# Mutating a minibinder against a MarR family regulator

The target is a DNA-binding transcriptional regulator of the MarR family from Bradyrhizobium erythrophlei.

Target sequence: MTNLSPHQKTLMTAERQAVAQALFLALEPFVKESPTITLGNFMTFLRVASAEGKGVTEYADAAGVYKTVMTRHLLDLGDRDRHGEDGLGFIQQVRDRKDMRINRAWITHKGASFLDSAYKALSLLLRA

Starting binder sequence: SIEEEKEEVASMMRNARRRHRGRMRKGRRLLRRAERNGGDEEAIEDAKKLIEEINERYASTMSILDDLAEEIAKEEAAQ

Predicted structure:
């Protein structure tokens, strides 16, 4: 059963293994979609998903980063053209009708679908 | 710093222009290929729509970066 030598003890508990597997399953679709996706990209996606419709200043303030950094993240996550080029397609930025200087970020159908996959994986952890 | 932010915006603009040129080359190549293949109307229309989309997205990206540059300039003037 155990493959460990007599002098080696694992630090992995069942709970630690379950967390690692749940996070792997939750994140794997994002990495397969974009092998170069960064943790910064992913965290920004989660900020938009947690509170849609804000502008770059609000997201940058919440994340504690410069607006330039947040602008790059939002553009990287943004719309994809019909040939699958440009952004990841997880969010879209839409001009505010009342103040056209402000773009507000919203989750796309693709972004929502990827979150559903993550929810399924994390639900397994919560039952353990 | 403001100087680092200005450099970041300039870098993003340069990258956006470079990517746009590359995408336009690919789009125009697709259009020429569709025209040579017996004038397939559907393929020609798809290539034209792609070129249109490339230009619209470029304009949108540059608008975002222009707004960002303006915001940085306002922050500098307020100091």
């Amino acid at each position: 059963m155990t493959n460990l030598s007599p002098h080696q003890k694992t630090l992995m508990t069942a709970e630690r293994q379950a967390v690692a597997q749940a996070l792997f399953l939750a994140l794997e679709p994002f990495v397969k979609e974009s092998p170069t996706i960064t943790l910064g990209n992913f965290m920004t996606f989660l900020r938009v998903a947690s509170a849609e419709g804000k502008g770059v200043t609000e997201y940058a303030d919440a994340a504690g980063v410069y607006k330039t950094v947040m602008t790059r993240h939002l553009l990287d996550l943004g719309d994809r053209d019909r040939h699958g080029e440009d952004g990841l397609g997880f969010i879209q930025q839409v001009r505010d009708r009342k103040d056209m200087r402000i773009n507000r970020a919203w989750i796309t159908h693709k972004g929502a679908s990827f979150l559903d996959s993550a929810y399924k994986a994390l639900s397994l952890l919560l039952r353990a | 710093s403001i100087e680092e932010e200005k450099e970041e915006v300039a870098s993003m603009m340069r990258n956006a222009r470079r990517r746009h040129r590359g995408r336009m080359r690919k789009g125009r190549r697709l259009l020429r290929r569709a025209e040579r293949n017996g004038g397939d109307e559907e393929a020609i229309e798809d290539a034209k729509k792609l070129i249109e989309e490339i230009n619209e997205r470029y304009a949108s990206t540059m608008s975002i970066l222009d707004d960002l540059a303006e915001e940085i300039a306002k922050e500098e003037a307020a100091q």

All structures and outcomes here were predicted by computer, and no binding was measured.

## Trial 1: glutamate 5 to serine, methionine 12 to leucine, lysine 26 to asparagine

With these mutations in its first helix, the binder ranked far lower than the starting design and could not be placed reliably on the target. Its Glu5 had rested against the target's Tyr66 and Thr68, Met12 against Thr68 and Arg72, and Lys26 had formed a salt bridge with Glu85. Each replacement was shorter, but their separate effects were unknown.

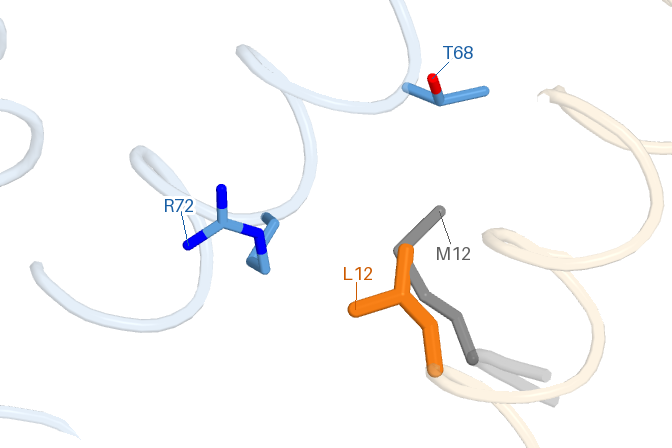
Methionine 12 to leucine beside the target's Thr68 and Arg72, with the old side chain gray, the new one orange and target residues blue. In every panel, a dashed line is a polar contact in that particular model; some don't hold up in repeat predictions, and the text doesn't count them.

## Trial 2: arginine 57 to glutamine, leucine 65 to histidine

Predicted affinity fell steeply after this pair of mutations in the second helix, and the binding mode became uncertain. The binder's Arg57 had lain along the target's Asp79 and Arg80, while Leu65 only grazed Thr71 and Leu75. Either losing a positive charge beside an aspartate or putting a polar ring in place of leucine could have been responsible.

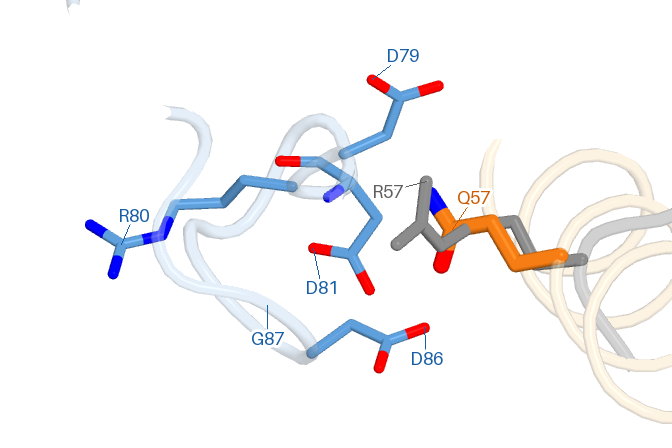
Arginine 57 to glutamine, overlaid on the earlier design's pose, near the target's Asp79, Arg80 and Asp86.

## Trial 3: arginine 19 to phenylalanine, isoleucine 64 to glutamate, aspartate 67 to serine

This variant also ranked far worse, with no dependable arrangement on the target. The mutations removed salt bridges from the binder's Arg19 to the target's Asp86 and from the binder's Asp67 to the target's Arg95. They also put a charge where Ile64 had touched the target's Asn103. No single change could be blamed.

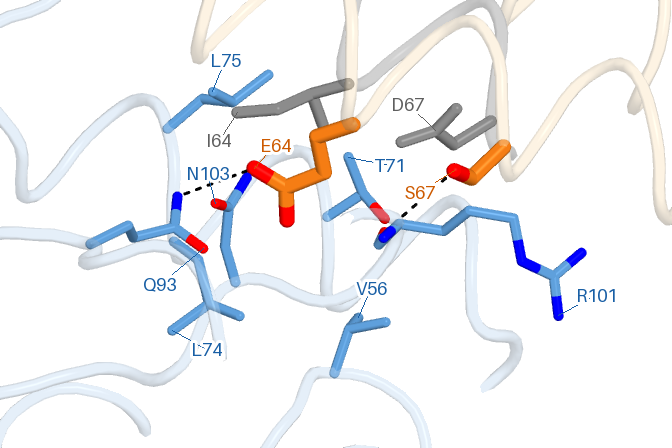
Isoleucine 64 to glutamate and aspartate 67 to serine, with the target's Val56, Leu75, Arg101 and Asn103.

## Trial 4: serine 63 to phenylalanine

Phenylalanine at this position ranked lower. The binder's Ser63 had hydrogen-bonded to the target's Arg95, and the new ring simply leaned against that arginine. Aromatic rings often pair well with arginine, but here the small hydroxyl group appeared to be worth more.

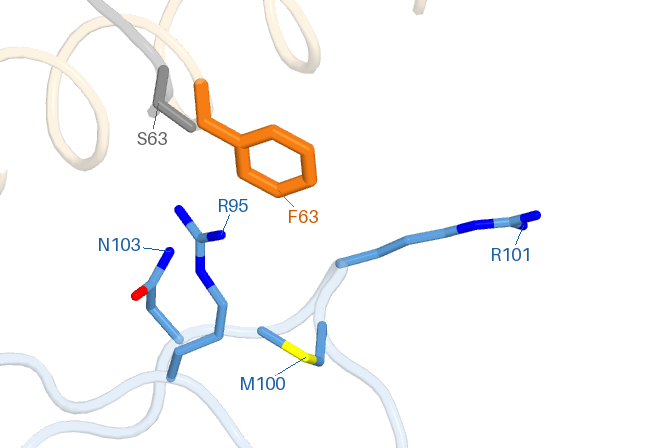
Serine 63 to phenylalanine near the target's Arg95 and Asn103.

## Trial 5: leucine 68 to methionine

This conservative mutation lowered predicted affinity. The binder's Leu68 had nestled against Lys67, Thr68 and Thr71 on a target helix, whereas methionine lost touch with Thr71. Both side chains are hydrophobic, so the branched shape of leucine probably fitted this surface better.

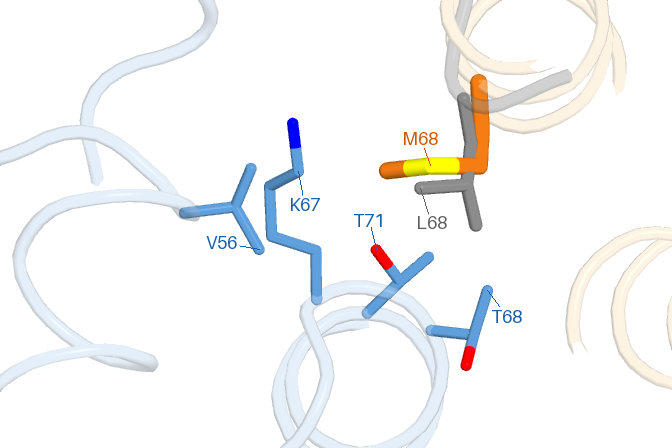
Leucine 68 to methionine against the target's Lys67, Thr68 and Thr71.

## Trial 6: arginine 57 to lysine

The lysine variant ranked higher and became the running best. Arginine had lain against the target's Asp79 and Arg80. Lysine stayed against Asp79, hydrogen-bonded to its backbone and formed a salt bridge with the target's Asp86. Its compact charged tip may have suited this loop better than the broad end of arginine. Elsewhere, the binder's Glu70 gained a salt bridge with the target's Arg101.

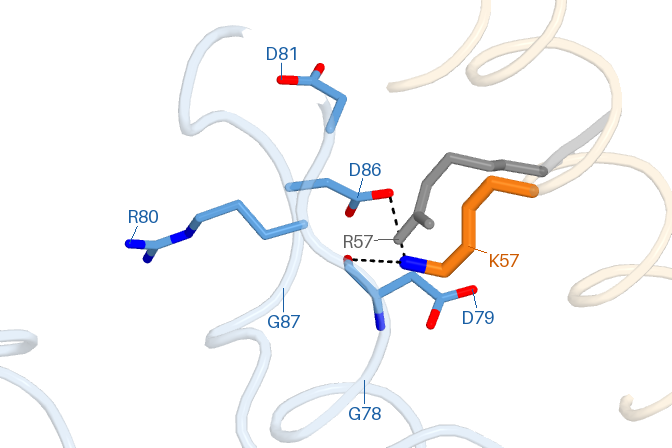
Arginine 57 to lysine beside the target's Asp79, Arg80 and Asp86.

## Trial 7: lysine 57 to asparagine, threonine 61 to methionine, leucine 68 to alanine

These mutations ranked far below the running best and left the complex poorly defined. Asparagine lacked the charge that the binder's Lys57 had offered the target's Asp86, and alanine removed most of the side chain that had met the target's Lys67, Thr68 and Thr71. Methionine added bulk where Thr61 had touched the target's Leu75. Any of these might have contributed.

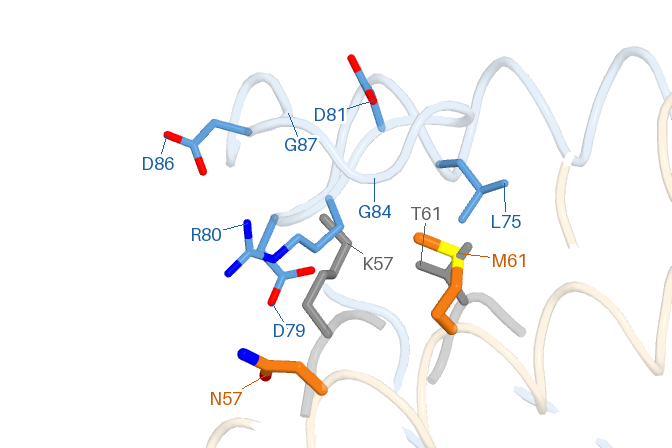
Lysine 57 to asparagine and threonine 61 to methionine, with the target's Leu75, Asp79 and Asp86.

## Trial 8: glutamate 8 to glutamine, isoleucine 64 to tyrosine

Predicted affinity dropped sharply, and no trustworthy placement emerged. The binder's Glu8 had touched the target's Thr68 and formed a salt bridge with Arg72, which neutral glutamine could not reproduce. Tyrosine may also have been too large for the space Ile64 occupied beside the target's Asn103.

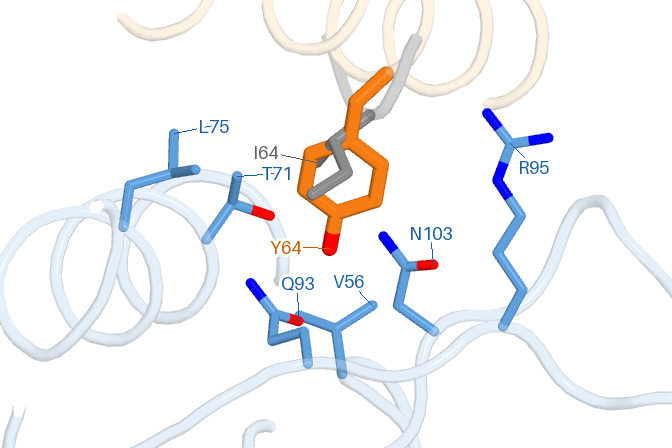
Isoleucine 64 to tyrosine among the target's Leu75, Gln93 and Asn103.

## Trial 9: isoleucine 64 to aspartate

Aspartate ranked worse than isoleucine. It replaced simple contact with the target's Asn103 with a hydrogen bond and added a salt bridge to Arg95, while the binder's Ser11 and Ser60 gained hydrogen bonds too. However, the binder's Asp46 lost its links to the target's Arg82 and His83, and Lys49 lost contact with Arg82. The new polar bonds apparently did not repay those losses and the cost of taking a charged group out of water.

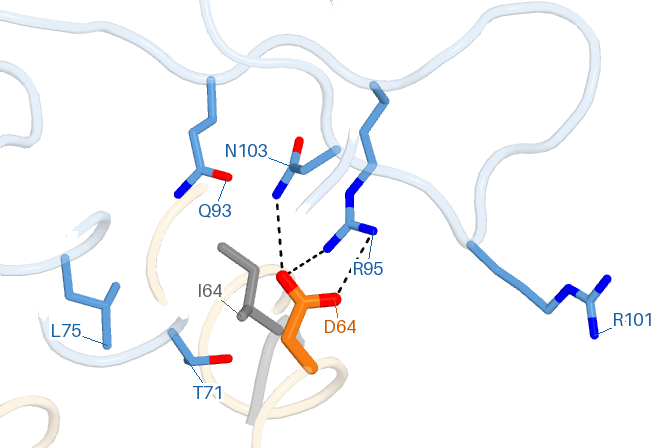
Isoleucine 64 to aspartate near the target's Arg95 and Asn103.

## Trial 10: glutamate 5 to leucine

With leucine here, predicted affinity fell. The binder's Glu5 had touched both Tyr66 and Thr68 of the target, but leucine met only Tyr66. Salt bridges from the binder's Glu70 to the target's Arg101 and from its Glu75 to the target's Lys67 also disappeared, suggesting a shift in how the binder sat.

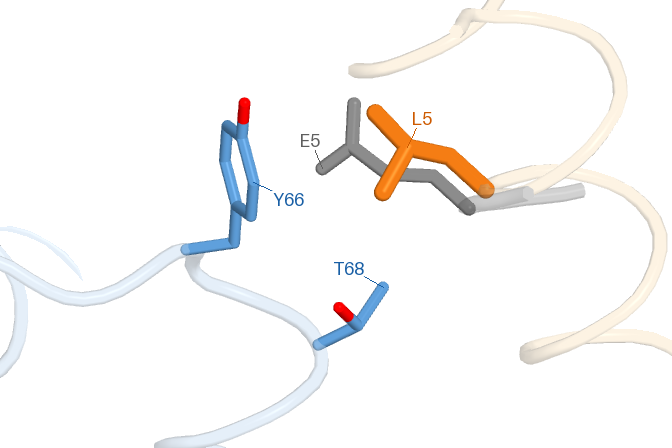
Glutamate 5 to leucine beside the target's Tyr66 and Thr68.

## Trial 11: methionine 12 to threonine, arginine 23 to tyrosine, lysine 49 to isoleucine

The combination ranked far lower, and its position on the target was unresolved. The binder's Met12 had contacted the target's Thr68 and Arg72, and Arg23 had formed salt bridges with Asp81 and Asp86. Replacing Lys49 removed a positive charge next to the target's Arg82, but any relief was presumably outweighed by the other effects of the mutations.

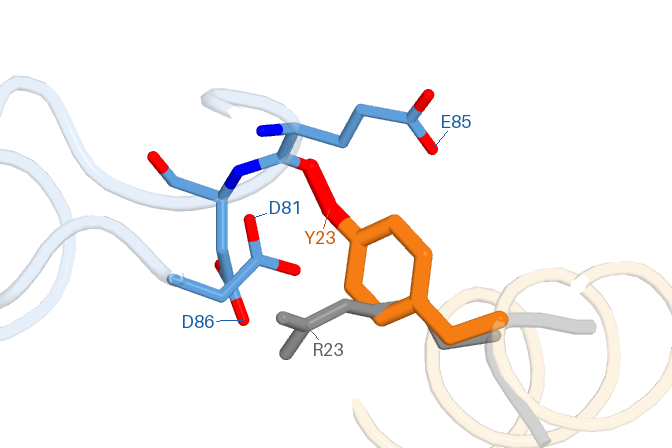
Arginine 23 to tyrosine near the target's Asp81, Glu85 and Asp86.

## Trial 12: aspartate 67 to tyrosine, glutamate 75 to aspartate

Predicted affinity rose, and both mutations were carried into the new running best. The binder's position 67 gave up a salt bridge with the target's Arg95, and the tyrosine settled against Val56, Arg101 and Ile102. The binder's Asp75 kept the salt bridge that glutamate had made with the target's Lys67.

Elsewhere, the binder's Glu5 and Ser63 gained hydrogen bonds to the target's Thr68 and Asn103, respectively, and Ile64 reached the target's Leu75. A ring covering a partly hydrophobic patch was a plausible explanation, although neither mutation was tested alone.

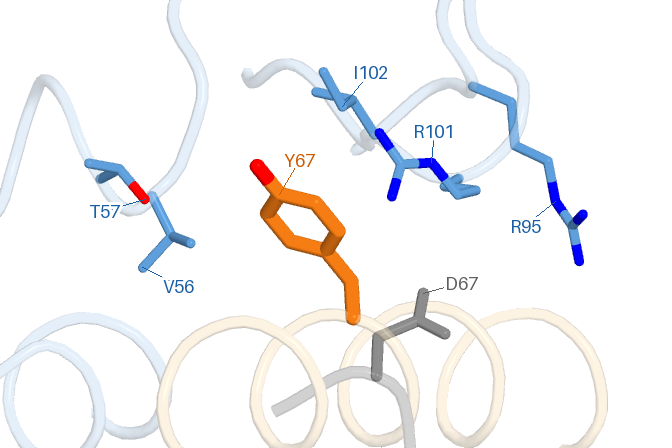
Aspartate 67 to tyrosine with the target's Val56, Arg95, Arg101 and Ile102.

## Trial 13: methionine 12 to tryptophan, glutamate 53 to serine, glutamate 71 to phenylalanine

Together these mutations ranked better, giving a new running best. The binder's Met12 had by now touched only the target's Arg72, whereas tryptophan spanned Thr68, Arg72 and Arg82, offering a broad aromatic face to the arginines. Its Asn15 and Arg19 also gained contacts along the target loop from His83 to Glu85.

There were losses as well. Ser53 made no lasting contact where glutamate had paired with the target's Arg82, and the binder's Glu8 lost its salt bridge with Arg72. Phe71 still touched the target's Lys67 but gave up the salt bridge to it and a hydrogen bond to Thr57. The net gain did not mean that every mutation had helped.

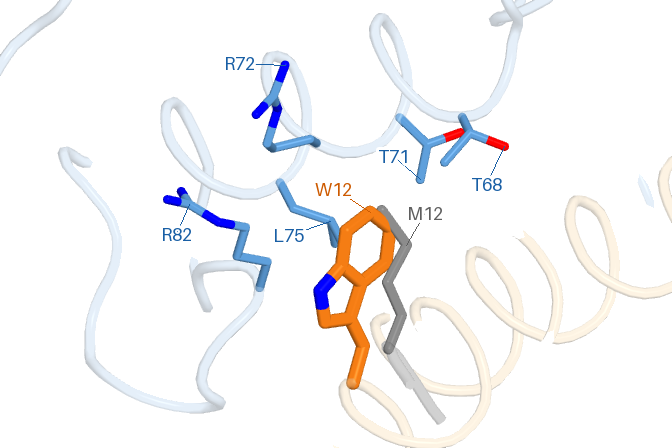
Methionine 12 to tryptophan beside the target's Thr68, Arg72 and Arg82.

## Trial 14: tyrosine 67 to histidine, isoleucine 72 to methionine

This pair ranked far worse. The binder's His67 touched the target's Arg101 and hydrogen-bonded to its backbone, but lost tyrosine's contacts with Val56 and Ile102. Methionine, like isoleucine before it, only brushed the target's Thr68. The binder's Ser63 and Glu70 lost their bonds to the target's Asn103 and Arg101, and new contacts with the target's His83 and Leu75 did not compensate. The smaller, more polar ring was the likelier cause, though it was not isolated.

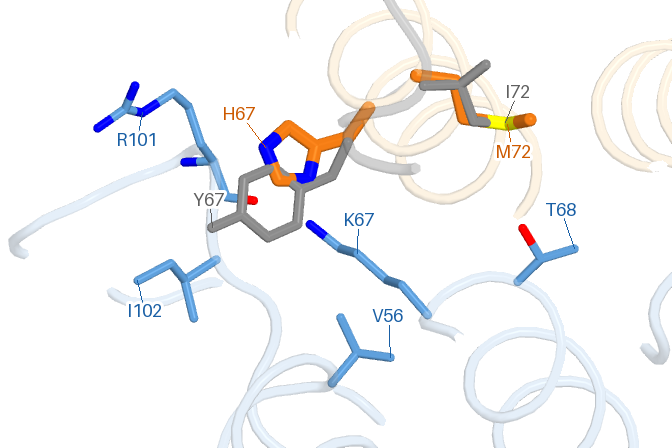
Tyrosine 67 to histidine and isoleucine 72 to methionine, with the target's Val56, Thr68, Arg101 and Ile102.

## Trial 15: glutamate 5 to serine, arginine 23 to asparagine, threonine 61 to tyrosine

A large fall in predicted affinity followed, with no convincing bound arrangement. The binder's Glu5 had hydrogen-bonded to the target's Thr68, and Arg23 had bonded to the Gly84 backbone and paired with Asp86. Shorter neutral residues may have been unable to stand in for them. Tyrosine also added bulk where Thr61 had scarcely reached the target's Arg80.

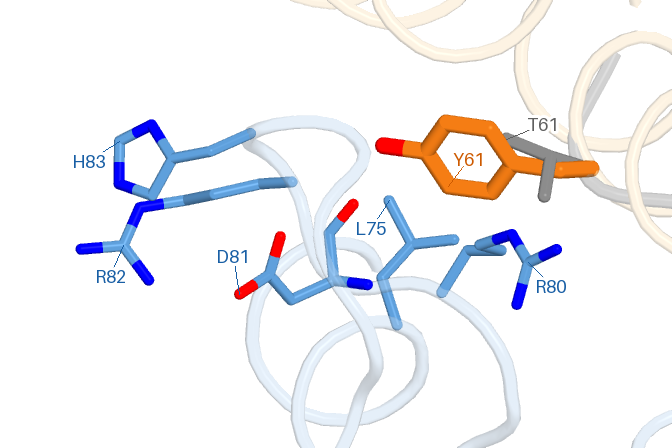
Threonine 61 to tyrosine, overlaid on the earlier design's pose, near the target's Leu75 and Arg80.

## Trial 16: phenylalanine 71 to glutamate

Restoring glutamate ranked higher, and this design became the running best. Both side chains touched the target's Lys67, but only glutamate could add a salt bridge. The reversal implied that phenylalanine had been a liability in trial 13, and that the gain there came from the binder's Trp12, Ser53 or both.

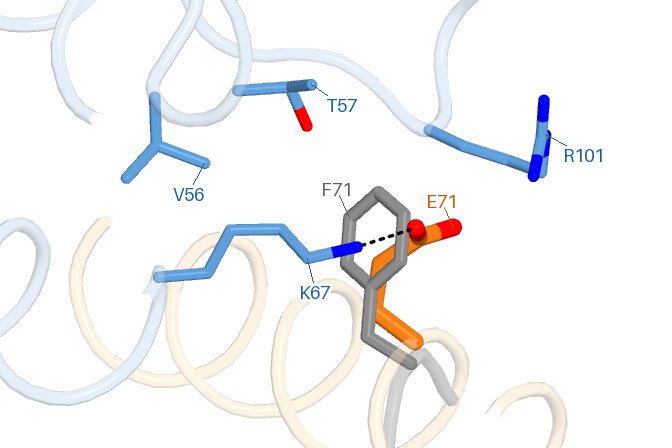
Phenylalanine 71 to glutamate beside the target's Thr57 and Lys67.

## Trial 17: glutamate 5 to leucine

On the new running best, this mutation again ranked lower. Leucine remained against the target's Thr68 but could not make glutamate's hydrogen bond, and the binder's Trp12 lost contact with the same threonine. As in trial 10, a hydrophobic side chain seemed a poorer partner for this polar site.

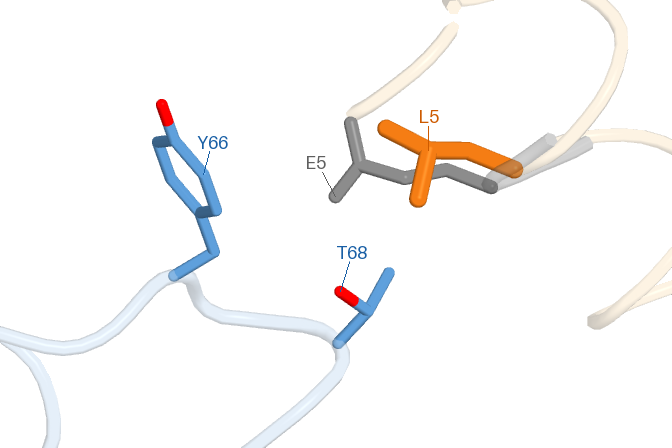
Glutamate 5 to leucine with the target's Tyr66 and Thr68.

## Trial 18: glutamate 5 to aspartate

Predicted affinity was essentially unchanged, and the running best kept glutamate. Aspartate preserved both the contact and the hydrogen bond with the target's Thr68. Set beside the leucine results, this suggested that the carboxylate mattered more than the exact length of the side chain.

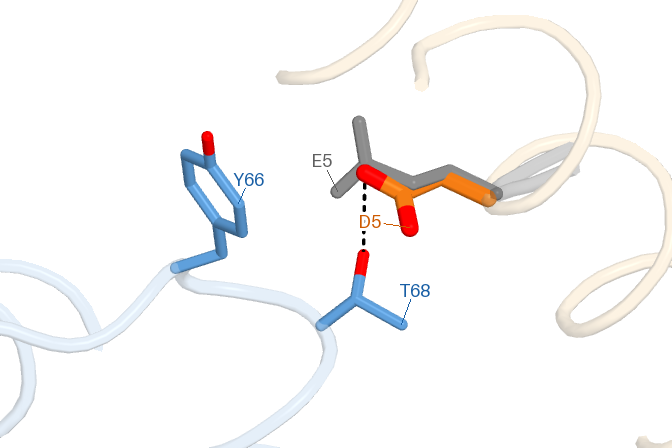
Glutamate 5 to aspartate near the target's Tyr66 and Thr68.

## Trial 19: lysine 57 to asparagine

Made alone, this mutation ranked far lower. The binder's Lys57 had lain against the target's Asp79 and Arg80, while asparagine touched only Arg80. The binder's Arg23 also lost its salt bridge with the target's Asp86, although Glu5 regained contact with Tyr66. Length and positive charge beside the loop's aspartates probably mattered more than any repulsion from Arg80, in keeping with trials 2 and 7.

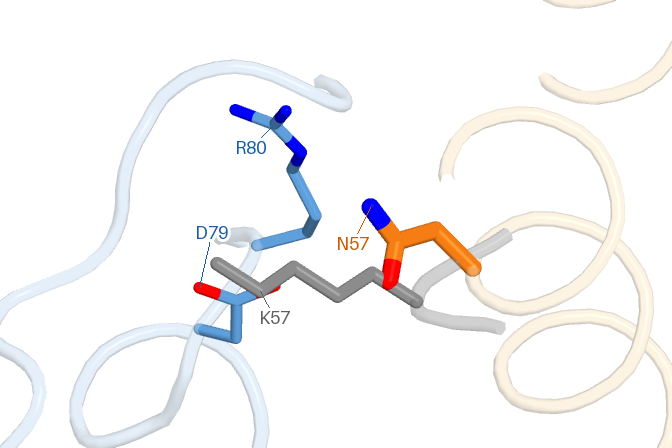
Lysine 57 to asparagine beside the target's Asp79 and Arg80.

## The final design

The best design overall came from trial 16. It ranked far higher than the start, and its interface was predicted with confidence. It carried methionine 12 to tryptophan, glutamate 53 to serine, arginine 57 to lysine, aspartate 67 to tyrosine and glutamate 75 to aspartate.

Final binder sequence: SIEEEKEEVASWMRNARRRHRGRMRKGRRLLRRAERNGGDEEAIEDAKKLIESINEKYASTMSILDYLAEEIAKDEAAQ

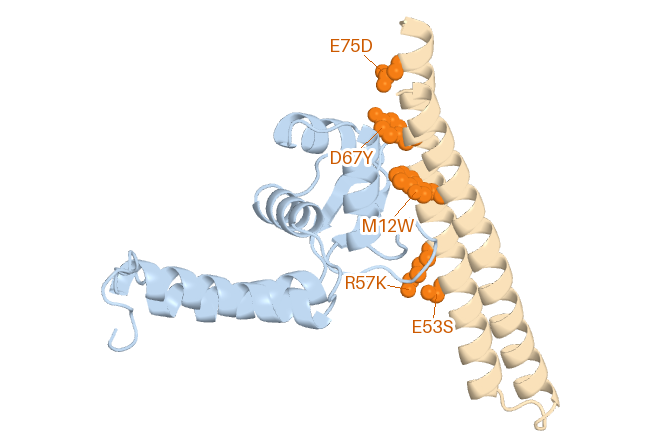
The whole final complex, with the target pale blue, the binder pale orange and side chains that differ from the start as orange spheres.

## What this target wants from a binder

Along the target helix bearing Lys67, Thr68 and Arg72, the predictions favored an acidic residue at binder position 5, leucine at 68 and glutamate at 71. Tryptophan at 12 covered Thr68, Arg72 and Arg82, though its benefit was never separated from that of the binder's Ser53.

At the target loop from Asp79 to Asp86, they favored long, positively charged side chains, most clearly lysine at binder position 57. The binder's Arg19 and Arg23 paired with the loop's Glu85 and Asp86, but were only ever mutated alongside other residues.

Around the target's Arg95, Arg101 and Asn103, they favored a hydrogen-bonding serine at binder position 63 and a hydrophobic isoleucine at 64, with Glu70 pairing with Arg101. Tyrosine at 67, reaching the target's Val56 and Ile102, was also supported, although only by paired mutations.

The single mutations argued against leucine at binder position 5, asparagine at 57, phenylalanine at 63 or 71, aspartate at 64 and methionine at 68. Changing several contact residues at once usually left no reliable predicted complex, especially when charged side chains facing the acidic loop were removed.